# Designing a minibinder against a Sphingomonas NlpC/P60 protein

The target is an NlpC/P60 domain-containing protein from an unclassified Sphingomonas.

Target sequence: MSPVERARSVVGVRFRRQGRGAEGFDCVGLVGWAHGVDVPADYPGRSGDVARVAAVLAAAGFREVDRAAAGDVLLMLSGPGQLHLALSNGGGAIHADAVARRVVERRDVPWPVIGIWRR

Starting binder sequence: DEDEERREDIREHIENYVEFSFPDDEKVSKKQKEAIVEAMFEYIEPALEKNDDLDEIQFNKILEALVKAAKQ

Predicted structure:
């Protein structure tokens, strides 16, 4: 299955802080699921630390790219100090929404993108 | 307890939002930031209980408006 197909298969699954599997996902856990990679369970999802997020993605085999394609990881700035990861679906995003408490798919990318990562 | 976990997650979100909305050079004391966090949490918590349709987009727009009001 493609990363997008894997992410779509868990739309509606519960959000859980530091969630990595069947009982729930956070934004990092969803990315790990979509690409079939392990990601640190202790990574805080709301950290404003861009360098730390970049290090986690690089260690998982991602490299930064200039333009998003379906399956790429979007690093978004959803508010002051609010970093969020999503899967690009080509025109929008699939992400674990902490307030709606579930994985959702959106037609548009909802926040400014500050990094795009490909594996 | 899932409800308590949600409340802690929301409170942490607000705390981080306020921290980054008032960087150290804006002359807002730690005590003032704590008061703003408490006021924002008290405002938002009932809306979360009444509105299952809230998502992170709407929530962050509410936080933006509350911070803007606090800066005036």
């Amino acid at each position: 299955m493609s990363p997008v197909e894997r992410a779509r298969s868990v739309v509606g699954v519960r959000f859980r802080r530091q969630g990595r599997g069947a009982e729930g996902f956070d934004c990092v856990g969803l990315v790990g699921w979509a690409h079939g990679v392990d990601v640190p369970a202790d990574y805080p999802g709301r950290s404003g630390d861009v360098a730390r997020v970049a290090a986690v993605l690089a260690a998982a085999g991602f490299r930064e790219v200039d333009r998003a394609a379906a399956g790429d990881v979007l690093l978004m700035l959803s508010g002051p100090g609010q970093l969020h990861l999503a899967l690009s679906n080509g025109g929008g995003a699939i992400h674990a929404d902490a307030v709606a408490r579930r994985v959702v798919e959106r037609r548009d990318v909802p926040w400014p993108v500050i990094g795009i990562w490909r594996r | 307890d899932e409800d308590e976990e949600r409340r802690e997650d929301i409170r942490e979100h607000i705390e981080n939002y306020v921290e980054f909305s008032f960087p150290d050079d804006e002359k807002v004391s730690k005590k003032q930031k704590e008061a703003i966090v408490e006021a924002m949490f008290e405002y938002i918590e009932p809306a979360l209980e009444k509105n299952d349709d809230l998502d992170e987009i709407q929530f962050n727009k509410i936080l933006e408006a509350l911070v803007k009001a606090a800066k005036q």

All structures and binding outcomes here are computed predictions, with no measurements behind them.

## Design 1: E2Y, Y17L, F20Y, E56H

In the starting binder, E2 forms salt bridges with target R14 and R101, while Y17 and F20 cover target P80, G81 and Q82. Binder E56 hydrogen-bonds to target D97 and A98 and rests against V99 and W111.

Replacing all four gives a large predicted loss, so the starting design stays. No reliable bound structure emerges, leaving no contacts to show which mutation does the damage.

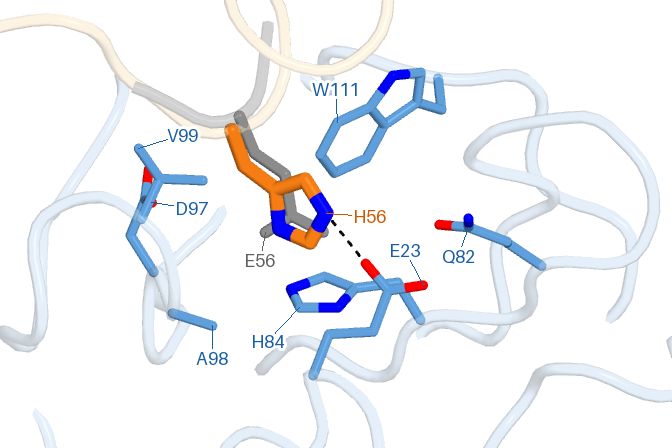
E56H near target D97, A98, V99 and W111, with the old side chain gray, the new one orange and target residues blue. Only one of the repeated predictions is pictured each time, with dashes for its possible hydrogen bonds; the description keeps to bonds found in a majority of the models.

## Design 2: R6M, E12D, S21A

In helix 1, binder R6 lies against target R101, positive charge beside positive charge. E12 only grazes target R17 and R46, as S21 does target P80.

Predicted affinity is about the same, and the mutations are not kept. M6 retains the packing, A21 stays marginal, and binder D12 and D9 gain salt bridges to target R17 and R101, respectively. These apparently better charge pairings do not explain the lack of improvement.

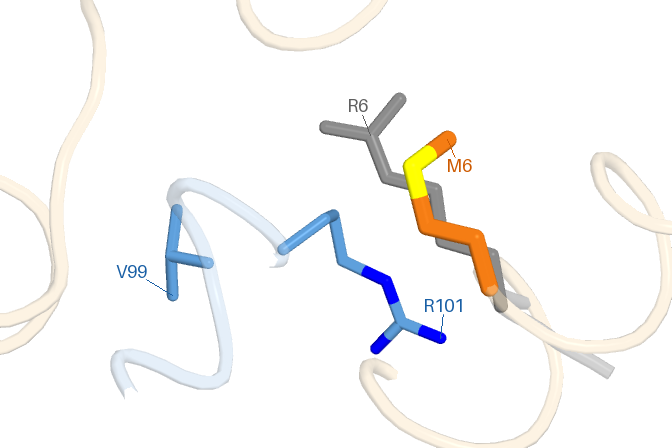
R6M beside target V99 and R101.

## Design 3: F59R

Binder F59, in helix 3, rests its ring on target V99. Arginine here is expected to reduce affinity sharply and is discarded.

The binder can no longer be placed with confidence. A charged group probably suits this nonpolar contact poorly, and losing the ring may also disturb the binder's own packing.

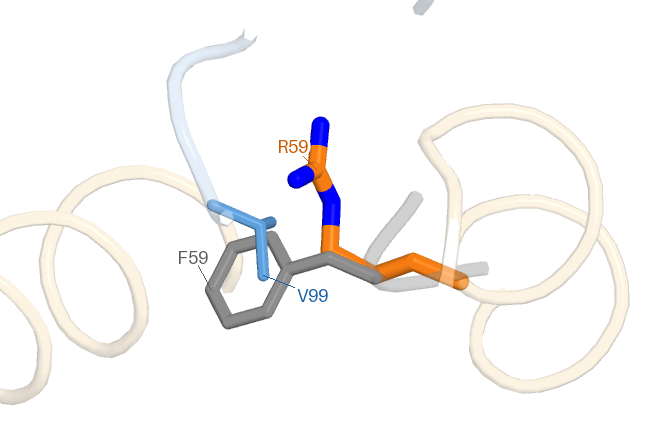
F59R beside target V99.

## Design 4: H13M

Binder H13, in helix 1, hydrogen-bonds to target Q82. With methionine, the modelled interaction gets stronger, making this the best design so far.

M13 only lightly contacts target R46, Q82, A98 and V99, but salt bridges appear from binder D9 to target R101 and from binder E56 to target R46. The benefit may be indirect, with a flexible, nonpolar side chain letting its neighbours settle more favorably.

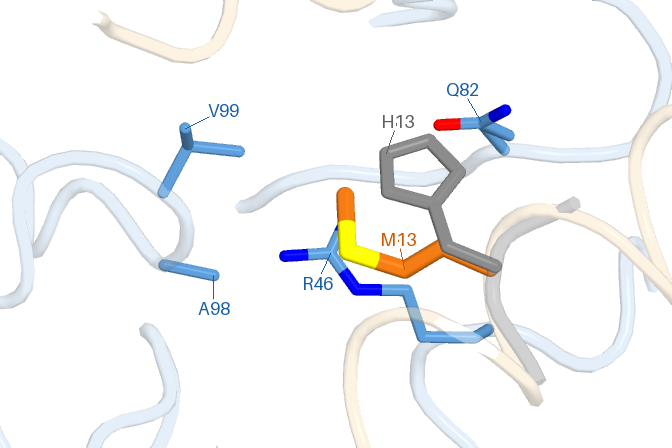
H13M among target R46, Q82, A98 and V99.

## Design 5: Q32K, L54F, E56S, N60F

Binder Q32, in helix 2, has no lasting target contact, and loop residue L54 leans on target V99. In helix 3, E56 pairs with target R46 but crowds the acidic target D97, while N60 hydrogen-bonds to the backbone of target S78.

The set is predicted to stabilize the complex, and all four mutations carry forward. S56 gives up the salt bridge but hydrogen-bonds to target D97 through its side chain. F60 fits against target S78, Q82 and W111, F54 stays on target V99, now joined by binder I10, and K32 remains away from the interface. Relief of repulsion and added aromatic packing are plausible causes, though neither is isolated.

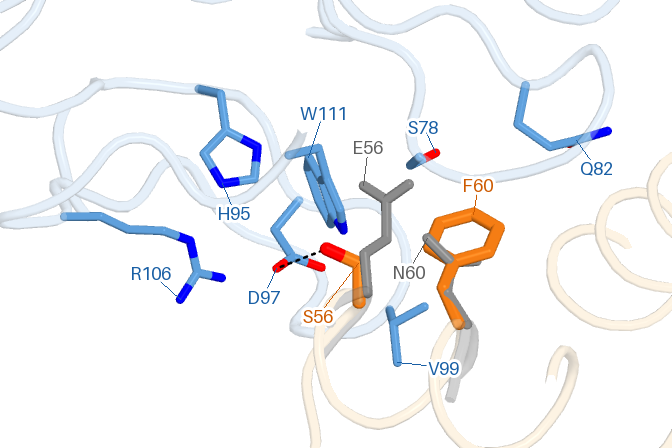
E56S and N60F with target S78, Q82, D97, V99 and W111.

## Design 6: E2Q, E12K, L48V, D55P

Binder E2, E12 and D55 form salt bridges with target R14, R17 and R106, respectively. L48, in helix 2, brushes target V99.

The modelled interaction gets weaker, and the set is dropped. Those salt bridges vanish, V48 remains peripheral, and binder F60 slips off target Q82 and W111. New links from binder D53 to target R102 and from F54 to the backbone of target A100 apparently cannot compensate. Stripping acids from a surface facing so many arginines is a likely cost, although proline may also reshape the loop.

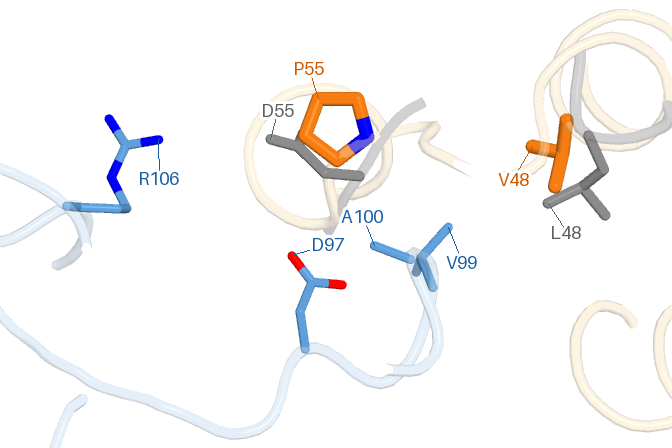
D55P and L48V near target D97, V99, A100 and R106.

## Design 7: I57V

Binder I57, in helix 3, sits against target R106, P110 and W111. Shortening it to valine leaves predicted affinity essentially unchanged, so the best design so far stands.

V57 keeps the contacts with target P110 and W111 but loses R106, which suggests that the extra reach contributes little.

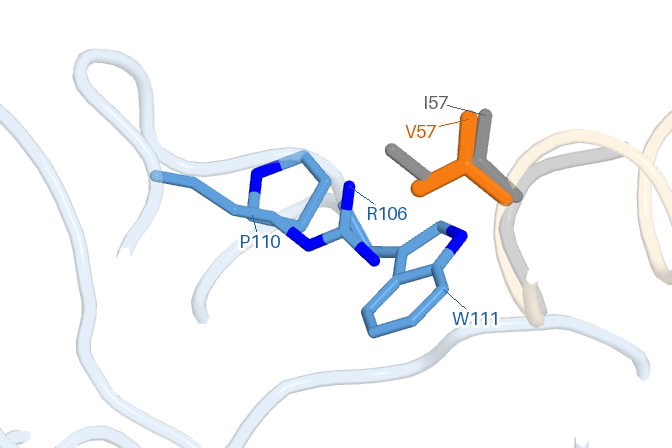
I57V beside target R106, P110 and W111.

## Design 8: R6L, D52P, I57V

Binder R6 presses against the like-charged target R101, loop residue D52 skims target R102, and I57 contacts target R106, P110 and W111.

Together the mutations are expected to enhance affinity, and this becomes the best design so far. L6 meets target R101 without repulsion, and binder D9 gains a salt bridge to that arginine. P52 hardly contacts the target but may stiffen the loop, while V57 behaves as it does alone. Charge relief is probably not the whole explanation, since Design 2 also removes R6 and shows no gain.

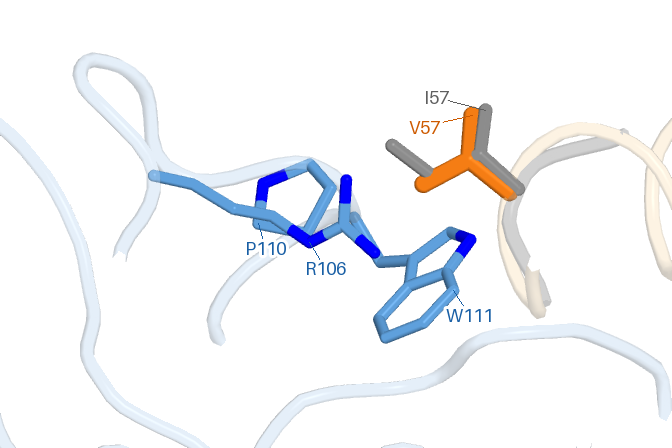
I57V with target R106, P110 and W111 around it.

## Design 9: F20V

Binder F20, in helix 1, spans target S47, G48, P80 and G81. Valine brings a predicted loss and is not kept.

V20 reaches only target P80 and G81. Binder N16 also loses its hydrogen bonds to target R46 and Q82, and E5 its salt bridge to target R16. The likely problem is that valine covers less surface and offers no polar interaction in exchange.

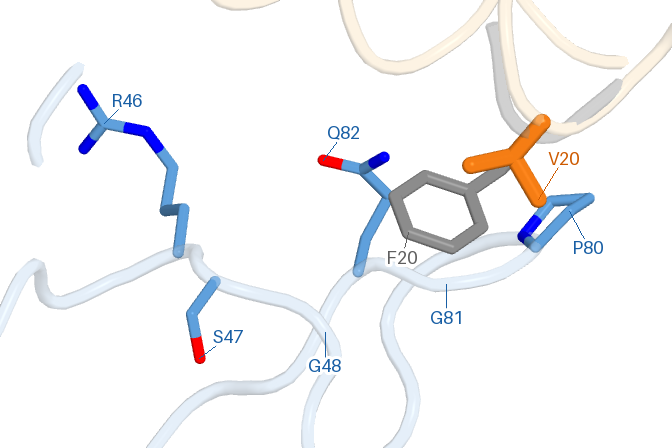
F20V near target S47, G48, P80 and G81.

## Design 10: E26P

Binder E26 lies in a loop with no persistent target contact. Proline makes the modelled interaction neither clearly stronger nor weaker and is not adopted.

P26 also stays clear of the target, which probably explains the tolerance. A new salt bridge from binder E5 to target R14 brings no evident benefit.

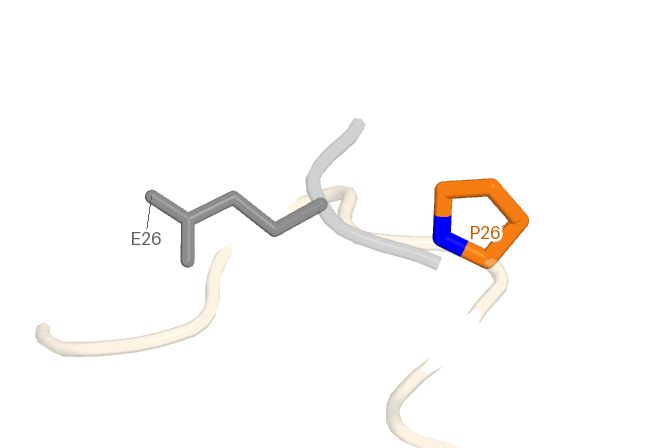
E26P, with the old binder overlaid on the new pose and no target residue near enough to draw.

## Design 11: E2W, E5D, I10H

Early in helix 1, binder E2 and E5 pair with target R14 and R16, and I10 rests on target V99.

These mutations are predicted to destabilize the complex and are set aside. W2 lies against target R14, R16 and R101 and hydrogen-bonds to the F15 backbone, while D5 scarcely reaches target R17. H10 bonds to the backbone of target A98, but binder M13 loses its packing on target A98 and V99. Reduced nonpolar cover there, along with rearranged salt bridges, may outweigh the new contacts.

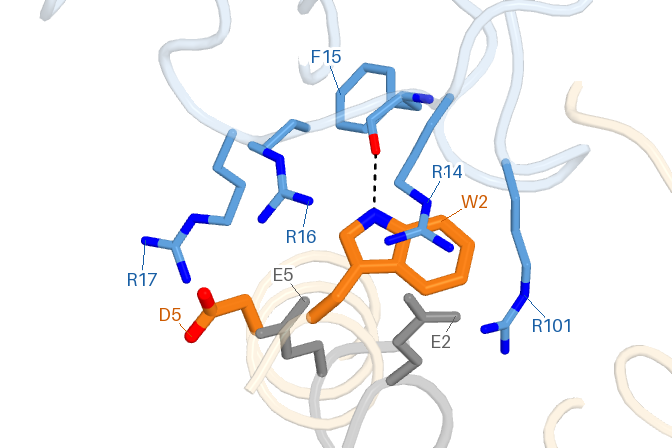
E2W and E5D near target R14, F15, R16, R17 and R101.

## Design 12: I10V, F20V, S21T, I62L

Binder I10 contacts target V99, and F20 covers target S47, G48, P80 and G81. S21 is at the edge of target P80, and I62, in helix 3, is outside the interface.

The combination is expected to reduce affinity and is not carried forward. V10 loses target V99 and V20 loses target S47 and G48, while T21 and L62 add no firm contact. F20V is unfavorable alone, so it could account for the result.

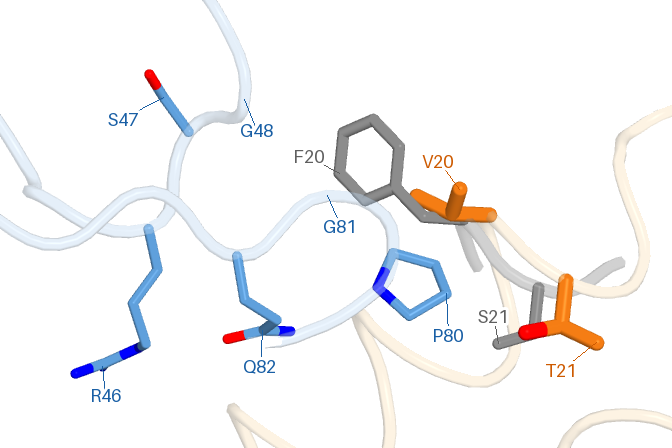
F20V and S21T near target S47, G48, P80 and G81.

## Design 13: I44V

Binder I44, in helix 2, makes no regular contact with the target. Predicted affinity holds about level with valine, and isoleucine stays.

V44 is likewise outside the interface, and the fold seems to tolerate the smaller side chain.

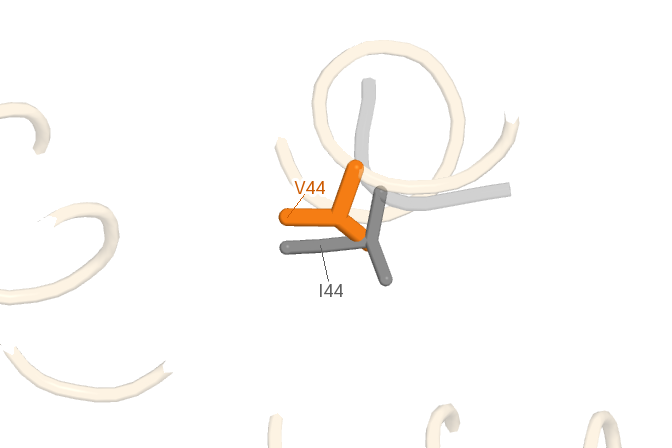
I44V, with no target residue close enough to show.

## Design 14: E2Y, F54L, F60T

Binder E2 pairs with target R14, F54 lies on target V99, and F60 meets target S78, Q82 and W111.

The result is a predicted loss, so all three residues are retained. Y2 finds no stable partner, L54 only grazes target V99 and A100, and T60 trades packing for a hydrogen bond to target W111. Binder I10 also leaves target V99. Thinner packing and the missing charge may both contribute.

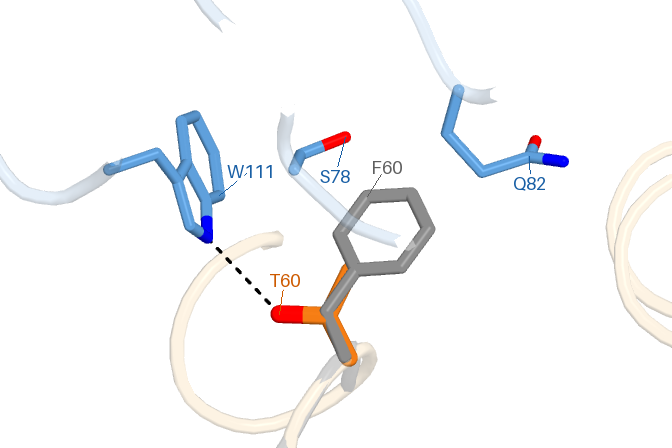
F60T beside target S78, Q82 and W111.

## Design 15: N16S, V57K, F60K

Binder N16 hydrogen-bonds to target Q82 and the R46 backbone. V57 sits on target P110 and W111, and F60 on target S78, Q82 and W111.

The modelled interaction gets weaker, and the best design so far is unchanged. S16 loses the hydrogen bonds. K57 pairs with target D108 but approaches the positive R106, and K60 hydrogen-bonds to target S78 and Q82. Binder I10 and M13 both lose their packing on target V99. The new polar contacts may not repay these losses and the cost of partly burying lysines.

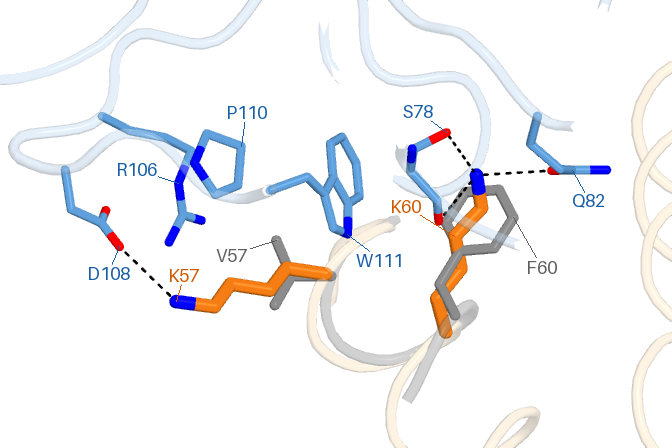
F60K and V57K among target S78, Q82, R106, D108, P110 and W111.

## Design 16: F20T

The ring of binder F20 lies across target S47, G48, P80 and G81. With threonine, the complex is predicted to be about equally stable, and F20 is kept.

T20 packs against only target P80 and G81, and binder N16 loses its hydrogen bonds, much as with valine. However, T20 adds hydrogen bonds to target Q82 and the P80 backbone. Since threonine and valine are similar in size, the hydroxyl probably makes up for the lost contacts.

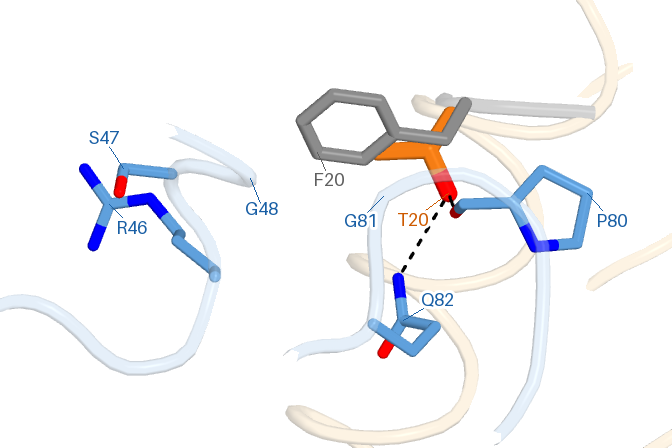
F20T near target S47, G48, P80, G81 and Q82.

## Design 17: I10V, N16I, S56E

Binder I10 rests on target V99, N16 hydrogen-bonds to target R46 and Q82, and S56 hydrogen-bonds to target D97.

There is no clear predicted gain or loss, and the mutations are not adopted. V10 loses its contact, and I16 lies against target G81. E56 again sits near the like-charged target D97, but regains the R46 salt bridge and the hydrogen bond to the A98 backbone. Gains and losses may cancel, which cautions against crediting serine alone for Design 5.

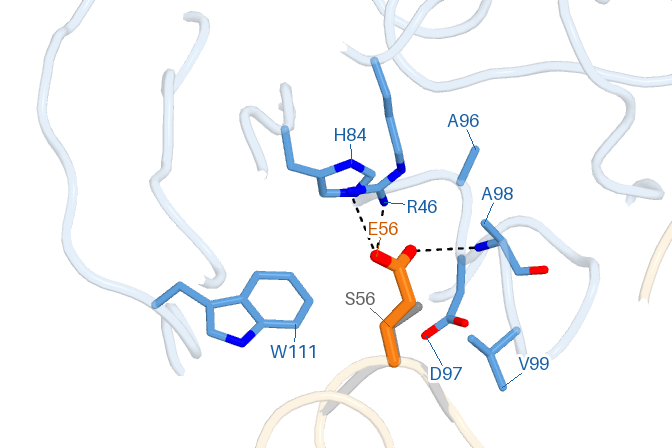
S56E among target R46, D97, A98, V99 and W111.

## The final design

Design 8 is the best overall, with a confidently modelled interface and a large predicted gain over the start. It carries R6L, H13M, Q32K, D52P, L54F, E56S, I57V and N60F.

Final binder sequence: DEDEELREDIREMIENYVEFSFPDDEKVSKKKKEAIVEAMFEYIEPALEKNPDFDSVQFFKILEALVKAAKQ

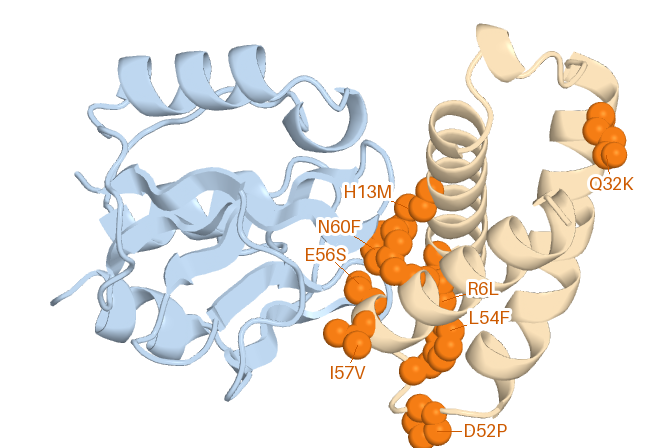
The final complex, with the target pale blue, the binder pale orange and side chains that differ from the start as orange spheres.

## What this target wants from a binder

The predictions favor acidic residues facing the target's arginines. Binder E2, E5, D9 and E12 meet target R14, R16, R17, R46 and R101, and binder D55 meets target R106. Position 6 packs against target R101, where leucine belongs to a favored combination.

They also favor nonpolar cover on target V99, supplied by binder I10, M13, F54 and F59, and on target W111, supplied by F60 and either valine or isoleucine at 57. Single mutations support M13 and F59, whereas the evidence for I10, F54 and F60 comes from combinations. Binder position 20, over target P80 and G81, accepts a broad phenylalanine or a hydrogen-bonding threonine. At position 56, serine suits target D97, though glutamate appears workable.

The modelled results argue against arginine at 59 and valine at 20. Less directly, they discourage removing several acids at once or placing threonine or lysine at 60. Extra hydrogen bonds and salt bridges do not reliably raise predicted affinity, especially when they come at the expense of nonpolar packing.